Reading an antibody interface on a Stenotrophomonas DUF4339 protein

How does an antibody hold a surface made mostly of loops, where charged and polar side chains lie among small nonpolar ones? Covering nonpolar atoms favors association, but burying a charge without a partner has a cost. One site on a DUF4339 domain-containing protein from Stenotrophomonas poses this problem. All structures and binding outcomes here are computed predictions, not assay measurements.

Target, possibly one domain of the protein: MTQWYFHASAQADRIGPLDDPAARRYAQANPRALAWCQGMSGWTSIAEVPELQSGAPGMPHTPPPV

Starting antibody Fv: VH: QVQLQESGPGLVKPSETLSLTCTVSGGSFKGKSIYWGWIRQPPGKGLEWIGSIYYTGYTYYNPSLKSRVTISVDTSKNQFSLKMNSMTAADTAVYYCARLKLVIIIGPDPSFYAYFDYWGQGTLVTVSS VL: QSALTQPPSVSGAPGQRVAISCTGSSANIGAGNYVHWYQQLPRTAPKLLIYGNKNRPSGVPDRFSGSQSGTSASLVITGLQPEDEADYFCQSWDDSLSADVFGTGTKVTVL

Predicted complex (target, then binder):
Amino acid sequence: MTQWYFHASAQADRIGPLDDPAARRYAQANPRALAWCQGMSGWTSIAEVPELQSGAPGMPHTPPPV
Amino acid sequence: QVQLQESGPGLVKPSETLSLTCTVSGGSFKGKSIYWGWIRQPPGKGLEWIGSIYYTGYTYYNPSLKSRVTISVDTSKNQFSLKMNSMTAADTAVYYCARLKLVIIIGPDPSFYAYFDYWGQGTLVTVSS
Amino acid sequence: QSALTQPPSVSGAPGQRVAISCTGSSANIGAGNYVHWYQQLPRTAPKLLIYGNKNRPSGVPDRFSGSQSGTSASLVITGLQPEDEADYFCQSWDDSLSADVFGTGTKVTVL
């Protein structure tokens, strides 16, 4: 299971770990947040993380390679 | 130098759909940390953000407008577009497209911000019965 | 209600200093969200003036400066020039509204 972490706004405390369903819900409510999971090179805008975007529920996504 | 230019009709009837296009030139349309936004300004009033889009099609909207707004991209034409349904007189405004630049500050506690660094000249849209 | 409130107008003589406040809340500036400023000359599009609380883009004179403290931000214009007569807007992200928000706007009049 992928463990997702977030920074919801500038200088906000880190949120996480969240699993994929919880992370997608969080990303939908916080579209400007930065996200990270193991395997990513750094904190990344949700717009650049397809795994966290609105898509078909239940389809697994893998994080981008490092 | 990045340039943005709005195009579309200047007059829309009540209850109809506004359709605007922004053409981007003089710079990269597909950029990391580059987003494209729509902002409007009723005559003599302040600015209201409508929504923003990444070149991949990921969008986020002002929740107060989300139910009737769609923003889309056509990367083959370096364009992004606004559709706004159910127009009323209250929607009469100058509509701007703009580039949104994201800055991520790397450190033990990362932070970030985003701002509109290039604006189109604006196009007046009048909703008239 | 606007999430970012500015005085409707300020005025000054050429060469003087004016300051424009941008009053926010714990949901925006007070949450640590950065403030950006835009200048809008009459009948023109907004132009970026200050970003990230205090940074000036290339081409913006150093008589413009920005700062942030607590839930508020300030734009200062020193050595006021006739061409500075414009509307000025602050902007920040609001966590509660999940939106980019602009301030109510301030008209600067040069006397």
């Amino acid at each position: 299971m992928t463990q997702w972490y977030f920074h919801a706004s500038a200088q906000a405390d880190r949120i996480g770990p969240l699993d994929d369903p919880a992370a997608r819900r969080y990303a939908q409510a916080n579209p400007r947040a930065l996200a990270w999971c193991q395997g990513m090179s750094g904190w990344t805008s949700i717009a650049e993380v397809p795994e966290l975007q609105s898509g078909a529920p239940g389809m697994p996504h893998t994080p981008p390679p490092v | 130098q990045v340039q943005l230019q709005e195009s579309g009709p200047g007059l829309v009837k009540p209850s109809e759909t506004l359709s605007l296009t922004c053409t981007v030139s003089g710079g990269s349309f597909k950029g990391k940390s580059i987003y494209w936004g729509w902002i409007r300004q009723p005559p003599g009033k302040g600015l209201e953000w409508i929504g923003s889009i990444y070149y991949t099609g990921y969008t986020y909207y002002n929740p107060s407008l989300k139910s009737r707004v769609t923003i889309s991209v056509d990367t083959s034409k370096n364009q992004f577009s606004l559709k706004m349904n159910s127009m009323t007189a209250a929607d009469t405004a100058v509509y701007y497209c703009a580039r949104l630049k994201l800055v991520i500050i790397i450190g033990p506690d990362p932070s970030f911000y985003a701002y509109f660094d290039y604006w189109g000249q604006g196009t007046l849209v009048t909703v008239s019965s | 209600q606007s999430a970012l409130t500015q005085p409707p107008s300020v005025s000054g003589a050429p060469g003087q200093r004016v300051a424009i406040s941008c009053t926010g809340s714990s949901a925006n500036i007070g949450a640590g969200n950065y403030v950006h400023w835009y200048q809008q000359l009459p009948r023109t599009a907004p132009k970026l003036l200050i970003y990230g609380n205090k940074n000036r883009p290339s081409g913006v004179p150093d008589r413009f400066s920005g700062s942030q403290s607590g839930t508020s931000a300030s734009l200062v214009i020193t050595g006021l020039q006739p061409e500075d007569e414009a509307d000025y807007f602050c902007q920040s992200w609001d966590d509660s509204l999940s939106a980019d928000v602009f301030g109510t706007g301030t008209k600067v009049t040069v006397l």

Numbering is sequential along each chain and follows no antibody scheme. Binder residues are marked VH or VL. Each design is made from, and compared with, the working design, meaning the best so far.

Design 1. What happens with VH Y54A/Y60L?

Result: The pair is predicted to destabilize the complex greatly. In CDR-H2, VH Y54 lies against target A47 and E48, and VH Y60 against target P31. Both rings give way to smaller aliphatic groups, which may cover less surface. The variant has no reliable modelled pose, and neither replacement can be blamed alone.

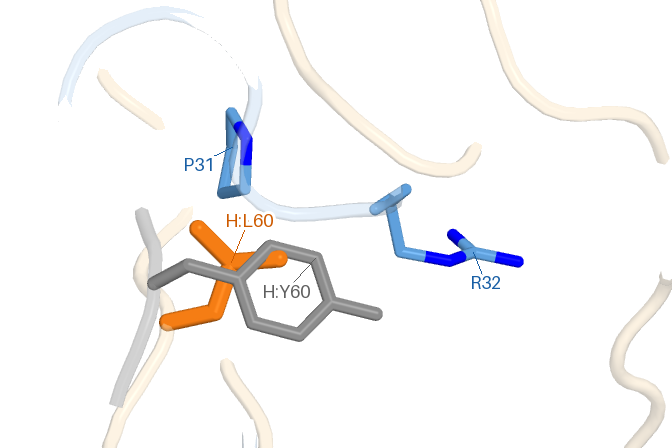
VH Y60L near target P31 and R32, with the old side chain gray, the new one orange and target residues blue. These views use one predicted model apiece and draw its polar contacts as dashes; a bond that most other predictions lack is treated as absent in the text.

Design 2. How does VH Y54G/VL G32L fare?

Result: A weaker binder is expected. Glycine removes the VH Y54 ring altogether, while leucine adds bulk in CDR-L1, where VL G32 only grazes target A10 and Q11. Either could hurt, and the pose is too uncertain to say which.

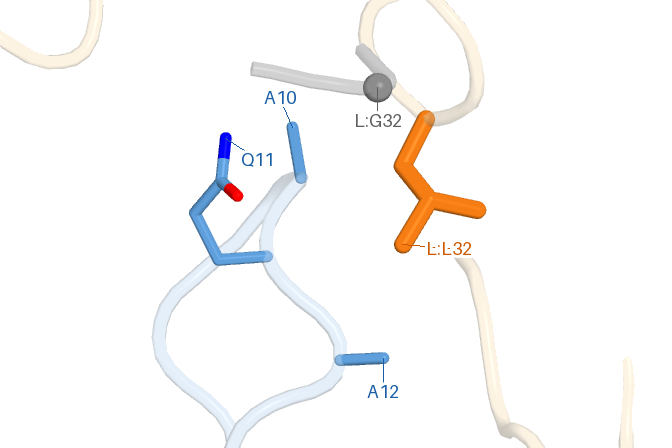
VL G32L near target A10, Q11 and A12.

Design 3. What does VL D100Y do?

Result: It is predicted to destabilize the complex severely. VL D100, in CDR-L3, forms a salt bridge with target R32. Tyrosine is bulky and neutral, so the arginine probably loses its charge partner, although the variant cannot be placed with confidence.

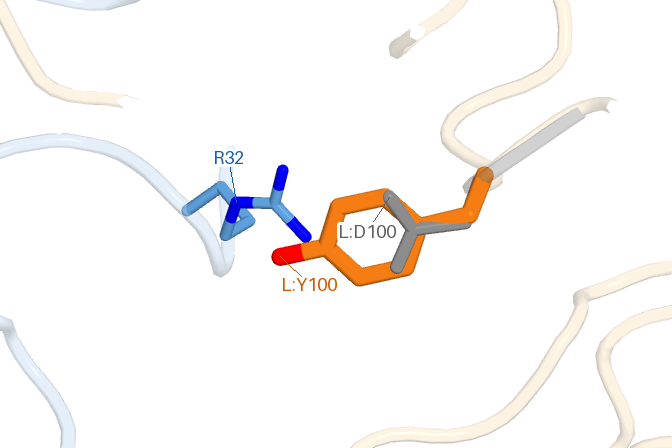
VL D100Y, laid onto the earlier design's pose, beside target R32.

Design 4. What is the effect of VL G32P?

Result: This design is expected to be a weaker binder. The glycine makes little contact with target A10 and Q11, but it permits backbone angles that proline forbids. Loop shape or tight space may matter here, though no dependable pose confirms it.

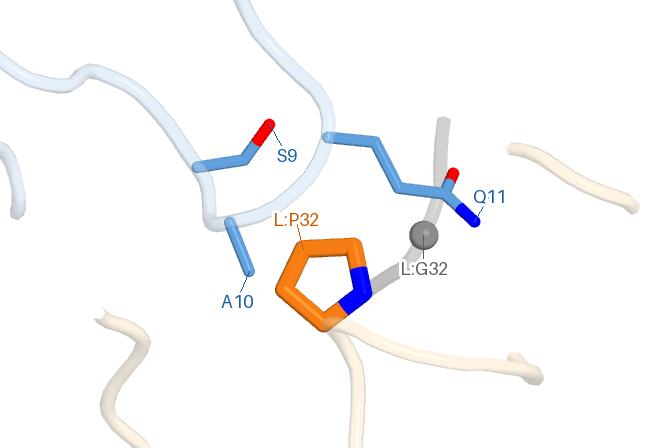
VL G32P near target S9, A10 and Q11.

Design 5. What follows from VH Y58R/VL Y34V?

Result: A large destabilization is predicted. VH Y58 rests on target A47 and Q53, and VL Y34 on target A10. A flexible cation and a short branched group may be poor substitutes for flat rings, but the pose is uncertain and their effects cannot be separated.

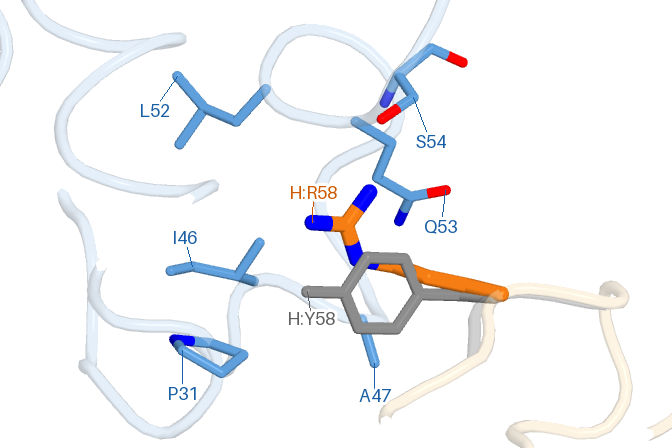
VH Y58R, laid onto the earlier design's pose, near target P31, I46, A47 and Q53.

Design 6. How does VH Y54N compare?

Result: It is expected to be a much weaker binder, with no trustworthy pose. Asparagine can form hydrogen bonds but lacks the broad face that tyrosine lays over target A47 and E48. This replacement stands alone, so it suggests that losing the ring also contributes in designs 1 and 2.

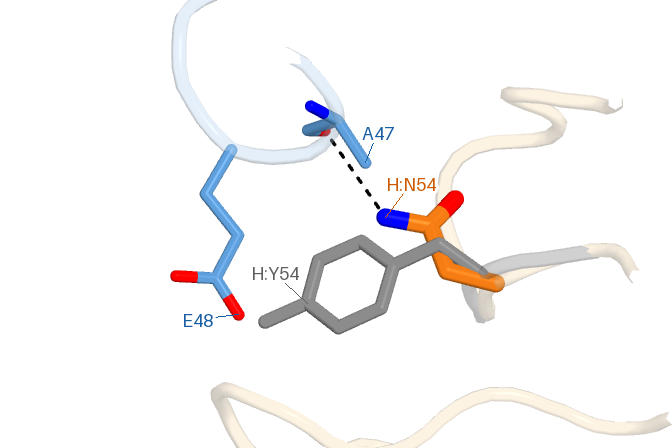
VH Y54N beside target A47 and E48.

Design 7. What comes of VH A114Q?

Result: The replacement is predicted to stabilize the complex. In CDR-H3, alanine scarcely reaches target R32, whereas glutamine lies along it and forms a hydrogen bond, which likely explains the gain. Nearby, VH D109 gains contact with target H7 and VH P110 with target L34, while VH S111 loses its packing against target A10 and VH F112 against target R32. This becomes the working design.

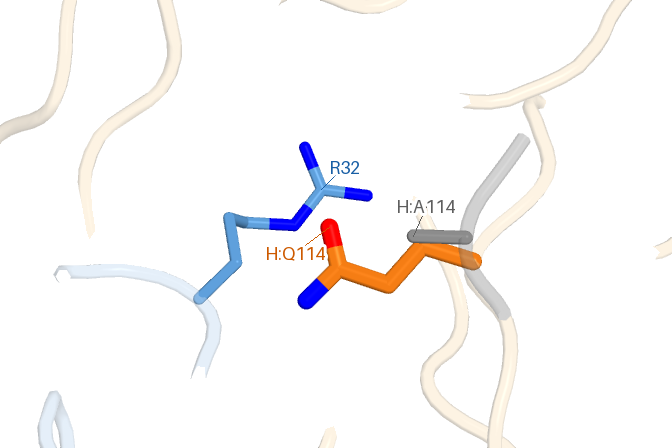
VH A114Q beside target R32.

Design 8. What happens with VH S33T/I104V?

Result: A much weaker binder is expected. In CDR-H1, the backbone hydrogen bond from VH S33 to target E48 disappears, as do that glutamate's salt bridge with VH K32 and hydrogen bond with VH Y35. In CDR-H3, the shorter valine still meets target L34. New contacts, including hydrogen bonds from VH Y54 to target E48 and VH Y58 to the target P31 backbone, apparently do not compensate. Branched threonine may disturb its loop, but valine could share the blame.

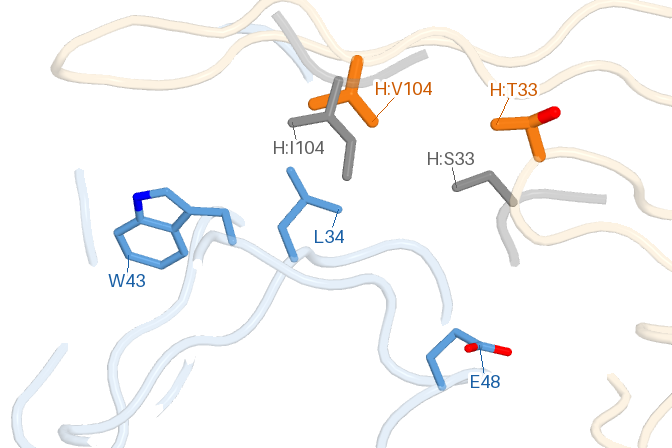
VH S33T/I104V near target L34, W43 and E48.

Design 9. What does VL Y34F/D95N do?

Result: Predicted stability is essentially unchanged, and the working design stays. Phenylalanine covers target A10 as tyrosine does, suggesting that the hydroxyl is dispensable. At VL 95, in CDR-L3, aspartate and asparagine both only brush target S9.

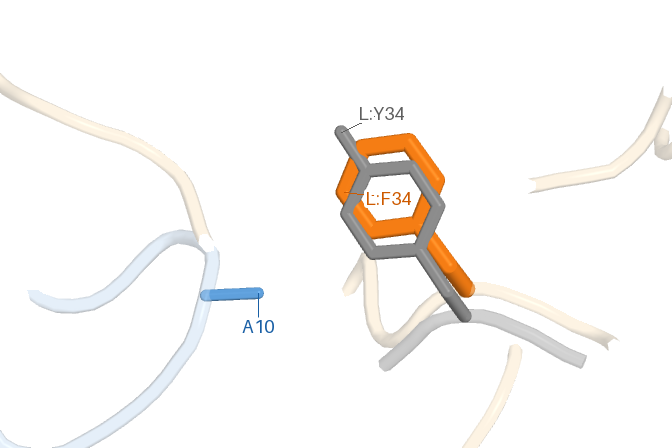
VL Y34F beside target A10.

Design 10. How does VH P110L fare?

Result: It is predicted to destabilize the complex. Leucine keeps proline's contacts with target H7, L34 and W43 and adds a hydrogen bond between its backbone and that of target Q11, but VH D109 loses contact with target H7. The contacts alone do not clearly explain the decline; proline's rigidity may help shape CDR-H3.

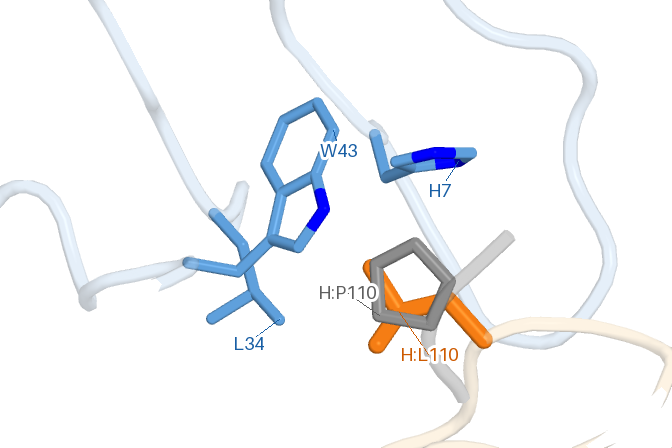
VH P110L near target H7, L34 and W43.

Design 11. What is the effect of VH K32R/Y54V?

Result: This pair is expected to make a far weaker binder, and its pose is unresolved. Arginine keeps the charge with which VH K32 pairs with target E48, while valine removes the ring over target A47 and E48. Given design 6, the missing ring is the likelier cause, though arginine is not tested alone.

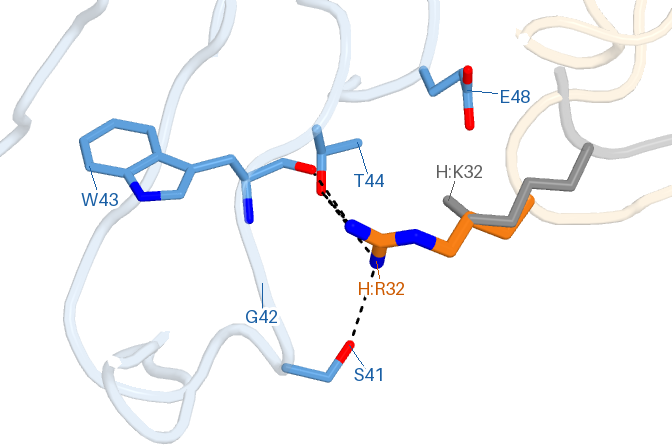
VH K32R near target W43, T44 and E48.

Design 12. What follows from VH Y60V?

Result: A stronger binder is expected. In the working design the tyrosine touches target P31 and R32, and valine touches the same residues. A compact side chain may fit more comfortably, but the contacts do not show why. The position evidently needs no ring, which points further toward VH Y54A in design 1. VH Y60V joins VH A114Q in the working design.

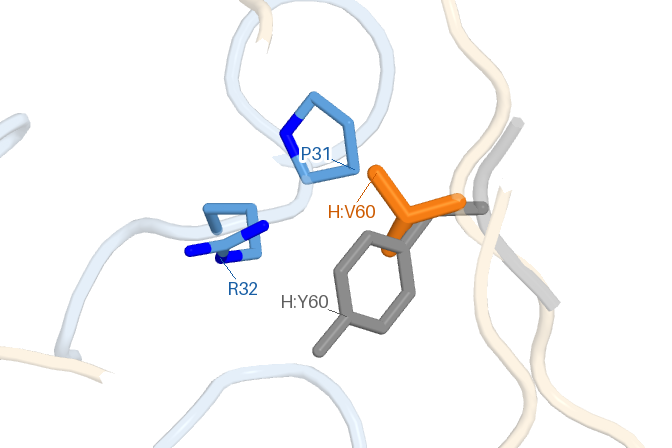
VH Y60V beside target P31 and R32.

Design 13. How does VH F112I/VL G32A compare?

Result: The complex is predicted to be strongly destabilized, with no confident placement. VH F112 spans target S9, A10 and L34, a spread that isoleucine may not cover. Alanine also adds a methyl group at the VL glycine near target A10 and Q11, so the cause remains ambiguous.

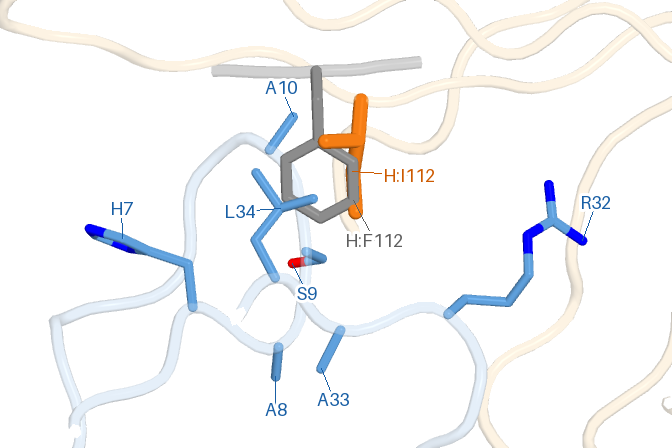
VH F112I near target H7, S9, A10, R32 and L34.

Design 14. What comes of VL D100E?

Result: It is expected to be a much weaker binder. Glutamate keeps the charge, yet the salt bridge to target R32 dwindles to a marginal contact. VH F112 now meets that arginine, but VH V60 loses it, and hydrogen bonds from VH D109 to target H7 and VH S111 to target Q11 vanish. Together with design 3, this suggests that both charge and length matter.

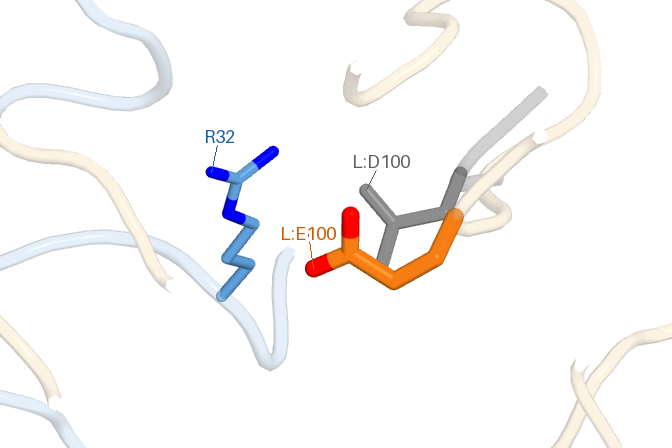
VL D100E beside target R32.

Design 15. What happens with VL D95R?

Result: The replacement is predicted to destabilize the complex. In the current working design, VL D95 hydrogen-bonds to target S9, whereas arginine finds no lasting partner. The VL A31 backbone bonds to that serine instead and VH F112 reaches target H7, but VH Y58, V60 and S111 lose contacts. Since asparagine is tolerated in design 9, added length or positive charge is a likelier problem than losing the acid.

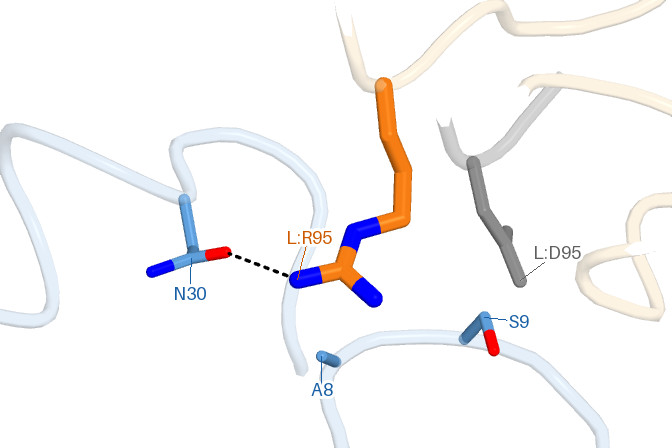
VL D95R near target A8, S9 and N30.

Design 16. What does VH I104F do?

Result: A far weaker binder is expected. Isoleucine sits against target L34, and a larger, rigid ring may crowd that spot. Without a reliable pose, this remains an inference.

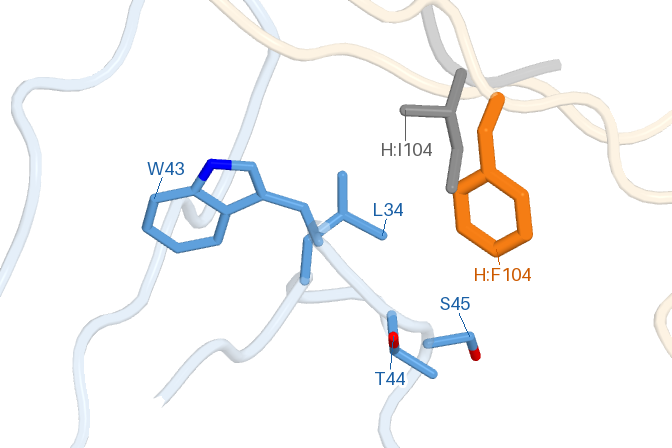
VH I104F near target L34, W43, T44 and S45.

Design 17. How does VH D109E fare?

Result: It is predicted to leave stability about the same, so it is not kept. Glutamate preserves the hydrogen bond and packing with target H7 and adds a salt bridge to target R14. Competition from water and the cost of ordering a longer side chain may offset the new pairing.

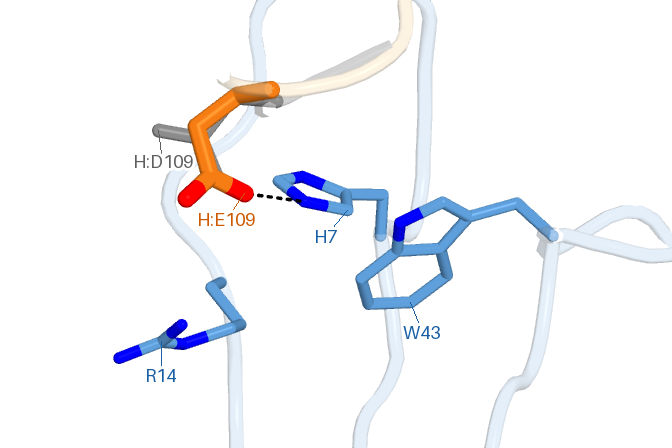
VH D109E near target H7, R14 and W43.

Design 18. What is the effect of VH S33K/I106E?

Result: The pair is predicted to stabilize the complex and is kept. Lysine retains the backbone hydrogen bond to target E48, unlike threonine in design 8. In CDR-H3, VH I106 has no lasting target contact, and glutamate only skims target W43. VH K32 trades its salt bridge with target E48 for simple packing. These contacts do not explain the gain, and neither replacement can take sole credit.

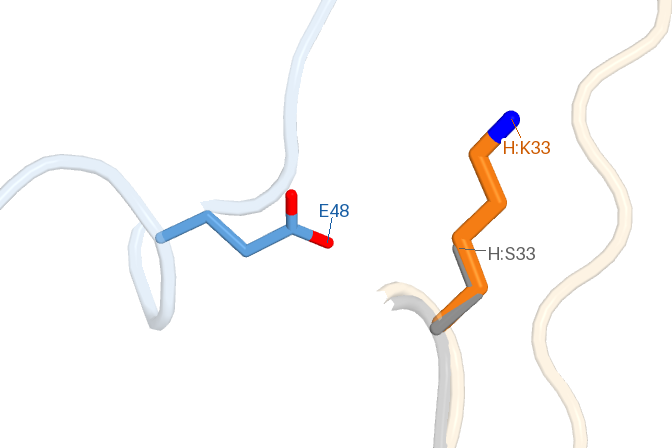
VH S33K beside target E48.

The best design overall is design 18, carrying VH S33K/Y60V/I106E/A114Q. It has a confidently modelled interface and is expected to be a much stronger binder than the start.

Its sequence: VH: QVQLQESGPGLVKPSETLSLTCTVSGGSFKGKKIYWGWIRQPPGKGLEWIGSIYYTGYTVYNPSLKSRVTISVDTSKNQFSLKMNSMTAADTAVYYCARLKLVIIEGPDPSFYQYFDYWGQGTLVTVSS VL: QSALTQPPSVSGAPGQRVAISCTGSSANIGAGNYVHWYQQLPRTAPKLLIYGNKNRPSGVPDRFSGSQSGTSASLVITGLQPEDEADYFCQSWDDSLSADVFGTGTKVTVL

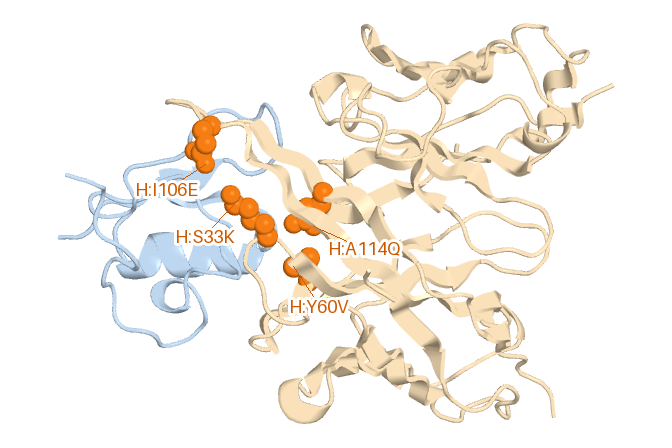
The whole final complex, with the target pale blue, the binder pale orange and side chains that differ from the start as orange spheres.

What does this target want from a binder? Around target R32, the predictions favor a short acid at VL 100, glutamine at VH 114 and compact valine at VH 60, with VL W93 alongside. At target A47 and E48, they favor the ring of VH Y54 and a backbone hydrogen bond from VH 33, flanked by VH Y35 and Y58. Across target H7, L34 and W43, they favor isoleucine at VH 104 and proline at VH 110, with either acid at VH 109. Near target S9 and A10, they favor glycine at VL 32 and a small polar residue at VL 95. Rings at VH 112 and VL 34 also look preferable, though these, like VH Y58, are only replaced in pairs.

The predictions argue against shrinking VH Y54, lengthening or neutralizing VL D100, enlarging VH I104, replacing VL G32 or VH P110, and putting arginine at VL 95. They also caution that an extra hydrogen bond or salt bridge need not improve a design.